# Side chains of a minibinder against a RelE/ParE toxin

The target was a type II toxin-antitoxin system toxin of the RelE/ParE family, from Planctomycetales.

Target sequence: MSRRVSLTDRARRQLDDAAEWWSKNRSAEQAERWADLFTQAILDLGESAQRQPRARESKSLPIELRELLFGLGKKPSHRALFAIRPDQVVVYAIRHVSQSDVGIDDL

Starting binder, 90 residues: FEGVSPEVAASFGRRLRFLRRMGRKFREEAAKLPSPEARERQKQRAVGFRKRQLQFFFKTVDMPEEIADRFLRIVADPGFDRVLEDLYEQ

The site ran from a target strand (R4 to L7) across a helical surface (D9 to L43) bearing acidic residues such as D16, E32 and D36. All structures and outcomes here were computed, and none was tested experimentally. Every mutation was made in the binder, on the best design so far, called the template.

## The two contact helices

The first mutant changed M to W at position 22 and Q to Y at position 42. M22 had rested on the target's E20 and S23, while Q42 only grazed the target. No change in binding was predicted. W22 reached the target's A19, S23 and A31, suggesting room for a larger hydrophobic group.

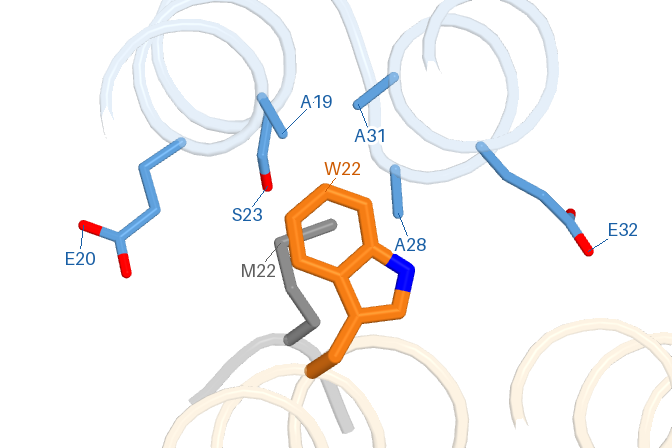
M to W at position 22 near target A19, E20, S23 and A31, with the old side chain gray, the new orange and target residues blue. The close-ups each come from a single predicted structure, whose polar contacts are dashed; only those that persist from model to model count as bonds in the text.

Next came F to Q at position 18 and E to H at position 29. F18 had covered the target's D16, A19 and E20; binder E29 had touched target S27 and hydrogen-bonded to the A28 backbone. This mutant was expected to be a far weaker binder. Q18 held only D16 and H29 made no lasting contact, so either loss could have mattered.

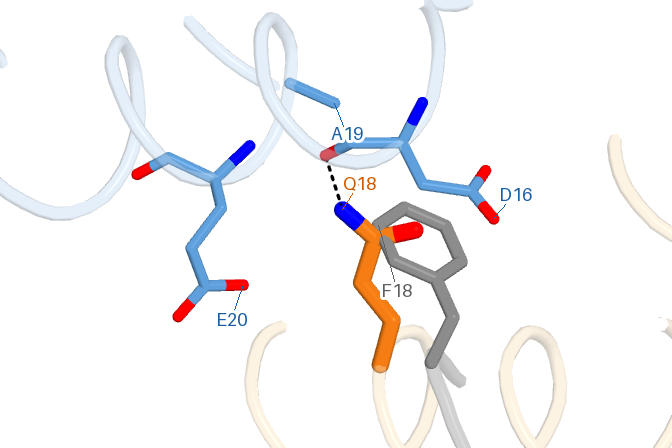
F to Q at position 18, with target D16, A19 and E20.

In helix 2, F to W at position 49 accompanied R to K at position 52. F49 had lain against the target's E32 and A35, and R52 had salt-bridged E32 and D36. The pair underperformed in silico. W49 added hydrogen bonds, but K52 bridged only D36, perhaps because lysine spans neighbouring carboxylates less readily than arginine.

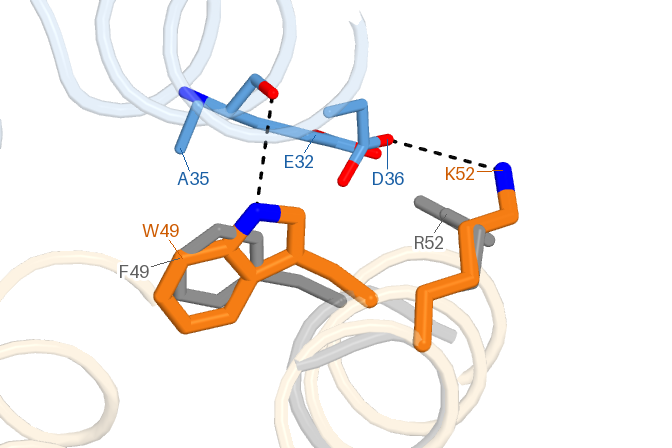
F to W at position 49 and R to K at position 52, with target E32, A35 and D36.

R to N at position 21 removed a salt bridge to target E20, and F to N at position 56 removed a ring nestled among target L7, L15, T39, I42 and L43. Predicted binding held steady. N21 hydrogen-bonded to target S23, N56 to T39, and binder S11 to D16, possibly offsetting the losses.

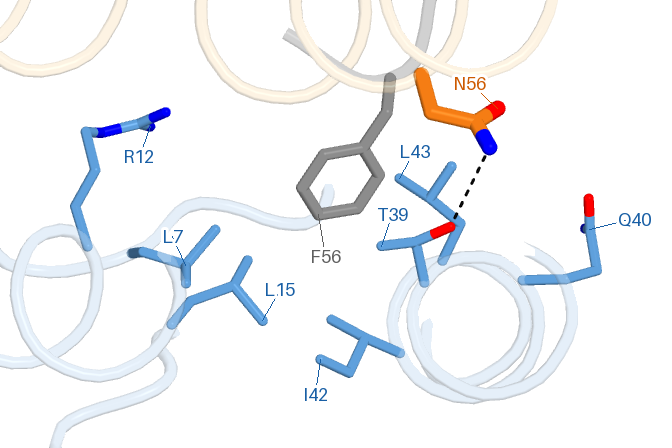
F to N at position 56, with target L7, L15, T39 and L43.

R to F at position 14 was paired with T to K at position 60. R14 had salt-bridged target D9; T60 had touched target V5 and L7 and hydrogen-bonded to R12. The mutations were predicted to impair binding severely. No reliable pose emerged, although losing the bridge or placing lysine near R12 could each be costly.

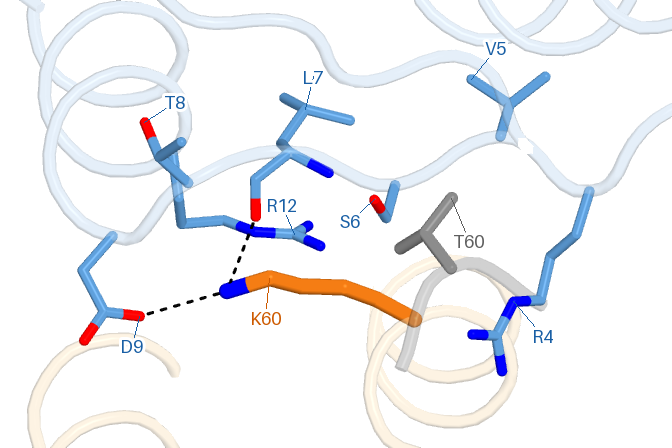
T to K at position 60, with target V5, L7 and R12.

Another mutant combined K to W at position 25, which had touched target S23, with F to K at position 49, beside target E32 and A35. It underperformed badly in silico. Its placement was too uncertain for contacts to explain why.

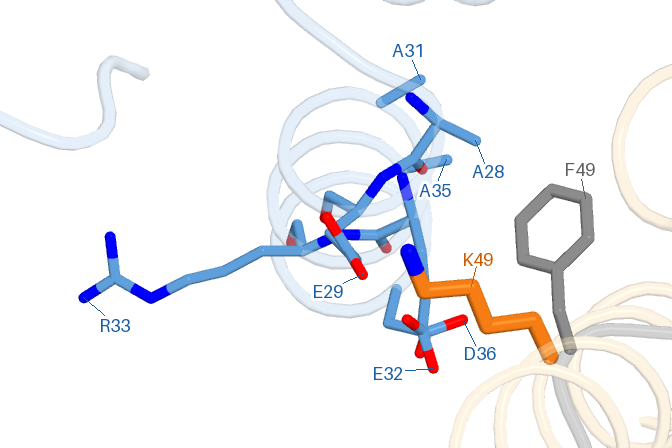
F to K at position 49, overlaid on the earlier design's pose, with target E32, A35 and D36.

R to K at position 14 and K to R at position 25 altered the partners of target D9 and S23 while preserving charge. Binding was expected to stay similar. K14 barely reached D9, suggesting that bridge was dispensable, and R25 touched target S23 and K24.

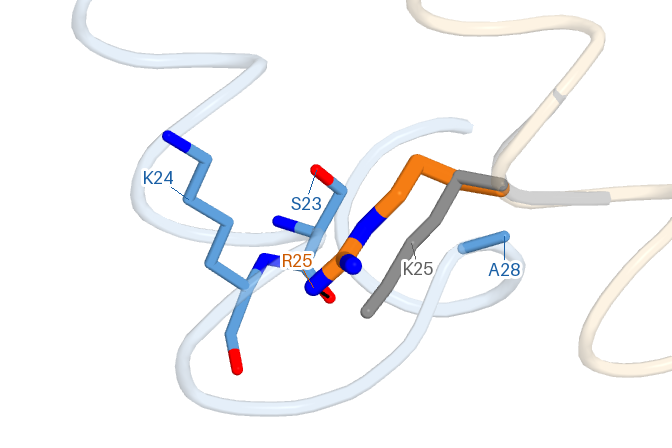
K to R at position 25, with target S23 and K24.

M to R at position 22 came with Q to R at position 53. M22 had contacted target E20 and S23, and Q53 had hydrogen-bonded to D36. Together they were predicted to weaken binding. R53 salt-bridged D36, but R22 made little contact and binder F18 slipped off A19 and E20. Position 22 may have preferred hydrophobic bulk.

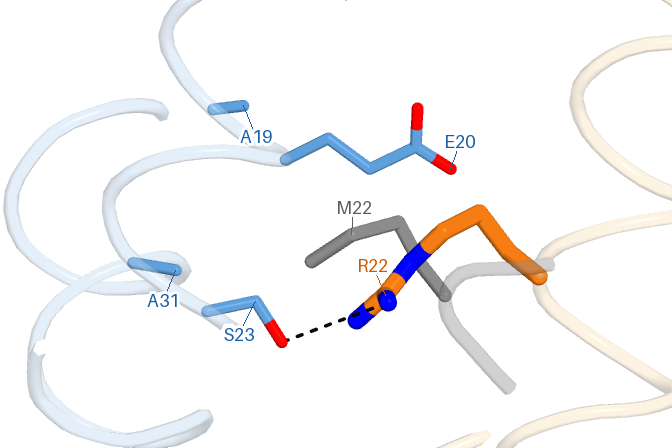
M to R at position 22, with target A19, E20 and S23.

## The hydrophobic patch and the interface edges

F to Y at position 49 and F to D at position 56 replaced the rings facing target E32 and A35 and the patch around L7. Predicted binding diminished sharply. Y49 kept its contacts, whereas D56 retained only target T39 and L43. Charge is costly among hydrophobic residues, but the tyrosine could also have been responsible.

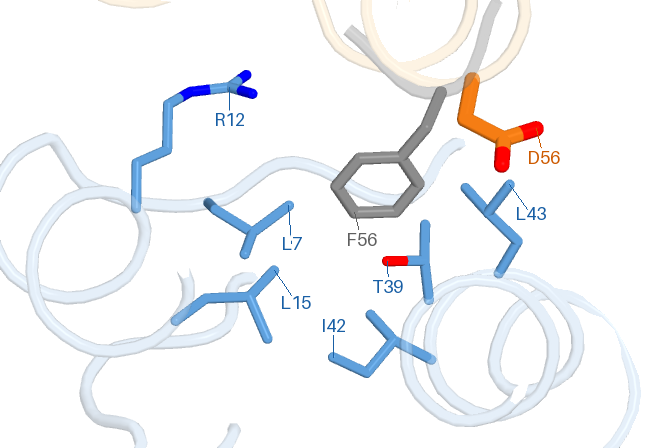
F to D at position 56, with target L7, L15, T39 and L43.

The same patch saw F to L at position 56, together with V to D at position 61, which had only brushed target R4 and R12. The mutant matched the template in silico. L56 covered just target T39 and L43, while D61 salt-bridged R12 and made a backbone hydrogen bond to R4, perhaps compensating.

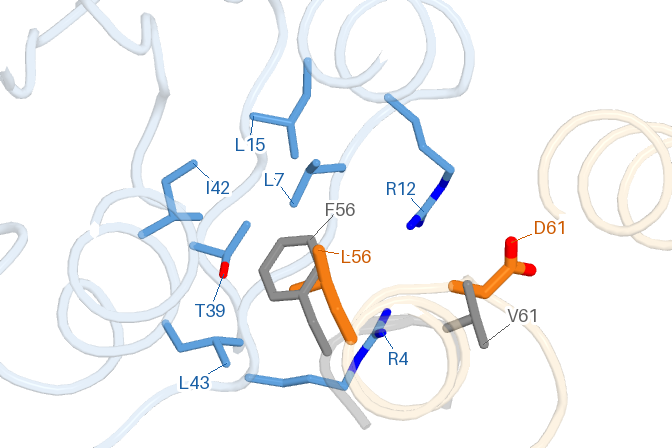
F to L at position 56 and V to D at position 61, with target R4, R12, T39 and L43.

E to I at position 29 and R to T at position 52 replaced the partners of target S27 and A28, and of E32 and D36. A weaker binder was expected. I29 scarcely touched A28 and T52 merely rested on D36, so lost polar bonds were a plausible cause.

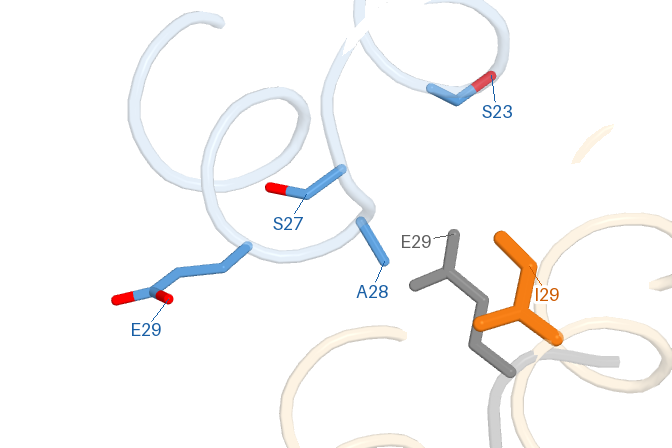
E to I at position 29, with target S27 and A28.

K to P at position 25, beside target S23, joined T to G at position 60, beside target V5, L7 and R12. Predicted binding was essentially unchanged. P25 still touched S23, and G60 bonded to L7 and R12 through its backbone, suggesting that neither original side chain was essential.

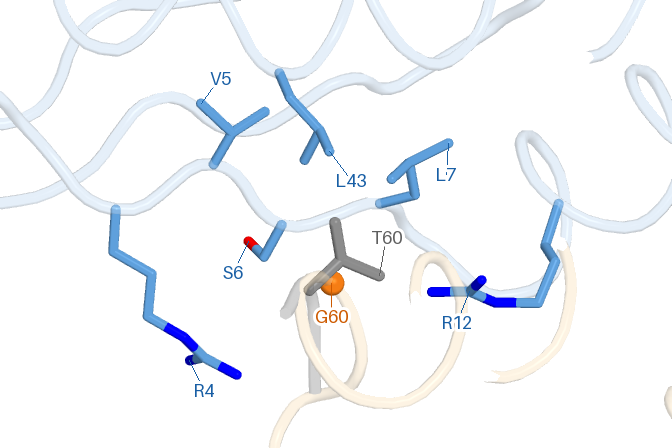
T to G at position 60, with target V5, L7 and R12.

## The acidic face and its neighbours

P to A at position 34, a loop site without stable target contact, was combined with Q to R at position 53, the partner of target D36. This mutant outperformed the template in silico and replaced it. R53 salt-bridged D36, hydrogen-bonded to T39 and lay against A35. That plausibly helped, although A34, still out of contact, might have acted indirectly. The earlier setback with R53 may therefore have come from R22.

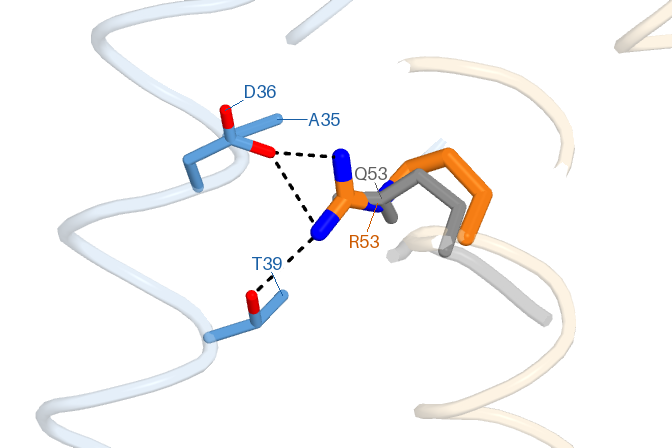
Q to R at position 53, with target A35, D36 and T39.

On this template, R to E at position 15 and R to L at position 53 removed salt bridges to target D16 and D36. They were predicted to diminish binding. E15 put negative charge beside D16 and L53 hardly reached the target, both apparently poor fits for an acidic surface.

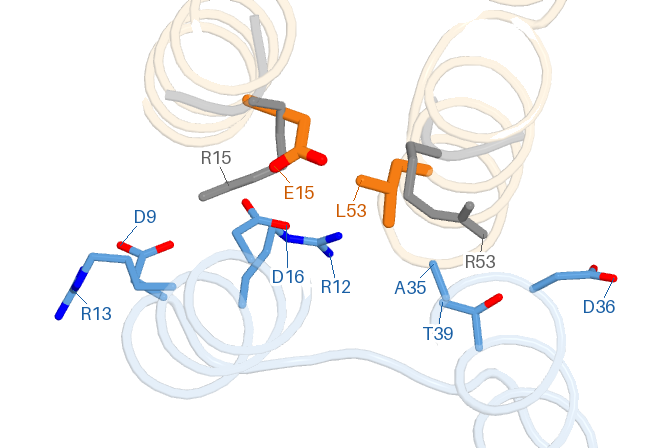
R to E at position 15 and R to L at position 53, with target D16, A35, D36 and T39.

F to Y at position 49, then touching only target E32, was tried with R to K at position 53, which had engaged A35, D36 and T39. The prediction was weaker binding. Y49 added A35, while K53 switched to target D16, hinting that charge alone did not reproduce arginine's fit.

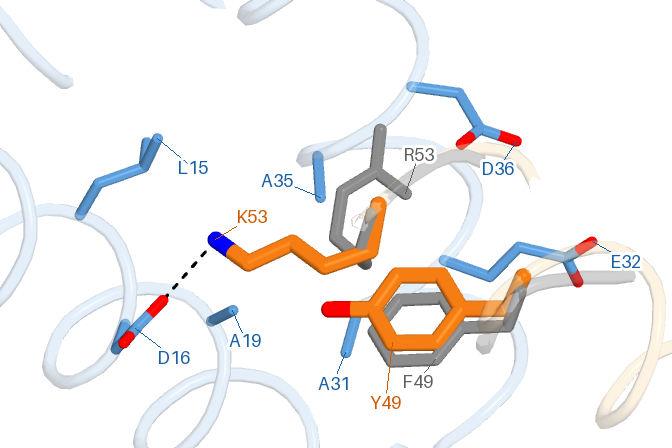
F to Y at position 49 and R to K at position 53, with target D16, E32, A35 and D36.

E to V at position 29 and F to Q at position 56 altered the contacts with target S27 and A28 and with the hydrophobic patch. The mutant fell far behind in silico. V29 grazed A28 and Q56 kept only T39. Since N56 had been tolerated, losing the ring alone seemed an incomplete explanation.

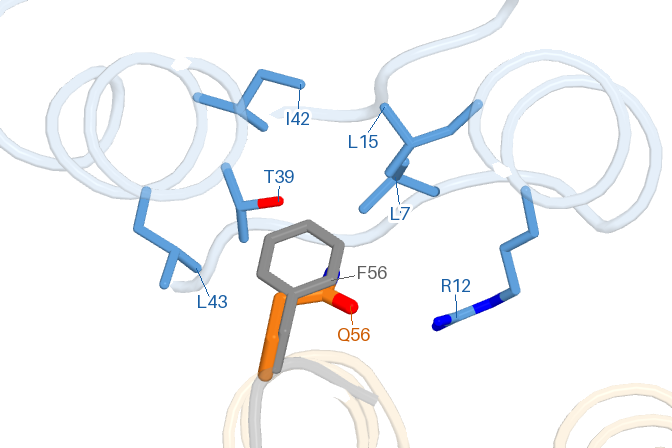
F to Q at position 56, with target L7, L15, T39 and L43.

R to H at position 15 came with F to Y at position 26. R15 had bridged target D16 while lying near the like-charged R12, and F26 had touched A28. The pair was predicted to strengthen binding and became the template. H15 hydrogen-bonded to D16, probably with less repulsion from R12, and Y26 hydrogen-bonded to target E32. Either could have driven the gain.

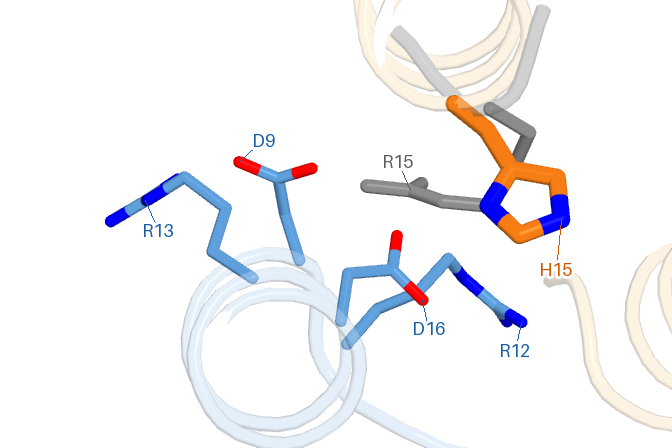
R to H at position 15, with target R12 and D16.

R to Q at position 14, by then near the like-charged target R13, accompanied F to Y at position 49, against target E32. A much weaker binder was expected. Q14 hydrogen-bonded to target R12, Y49 added A35, and binder V61 lost its backbone bond to R4. These contacts did not explain so large a drop, though every mutant containing Y49 had underperformed.

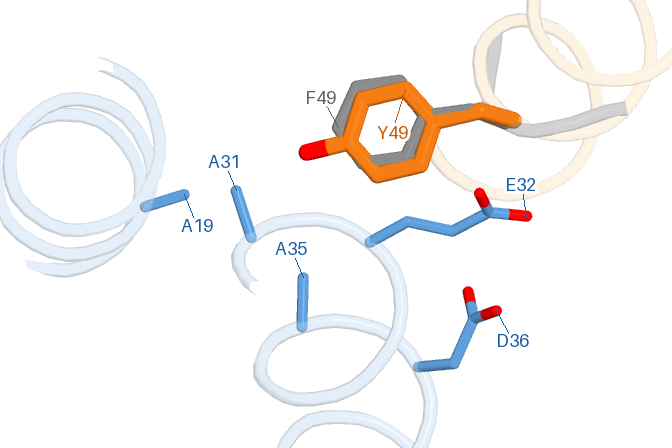
F to Y at position 49, with target E32 and A35.

## The whole interface

The best design carried R to H at position 15, F to Y at position 26, P to A at position 34 and Q to R at position 53. It far outperformed the start in silico, with a confidently modelled interface.

Final sequence: FEGVSPEVAASFGRHLRFLRRMGRKYREEAAKLASPEARERQKQRAVGFRKRRLQFFFKTVDMPEEIADRFLRIVADPGFDRVLEDLYEQ

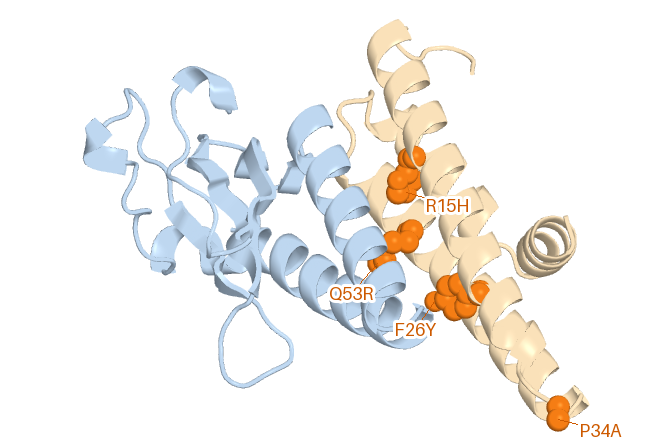
The final complex, with the target pale blue, the binder pale orange and side chains differing from the start as orange spheres.

The predictions favored arginines at binder positions 52 and 53 against the target's acidic E32 and D36, with hydrogen-bonding H15 and Y26 facing D16 and E32. They also favored keeping binder F18, E29 and F49, a hydrophobic residue at 22 and a basic one at 14. Binder F56 covered the hydrophobic patch most fully, though leucine and asparagine were tolerated alongside other changes, and position 60 could bond through its backbone alone.

Because mutations came in pairs, individual blame remained uncertain. Still, the predictions argued against acidic residues at binder positions 15 and 56, arginine at 22, lysine at 60, and replacing E29, F49 or either arginine at 52 and 53.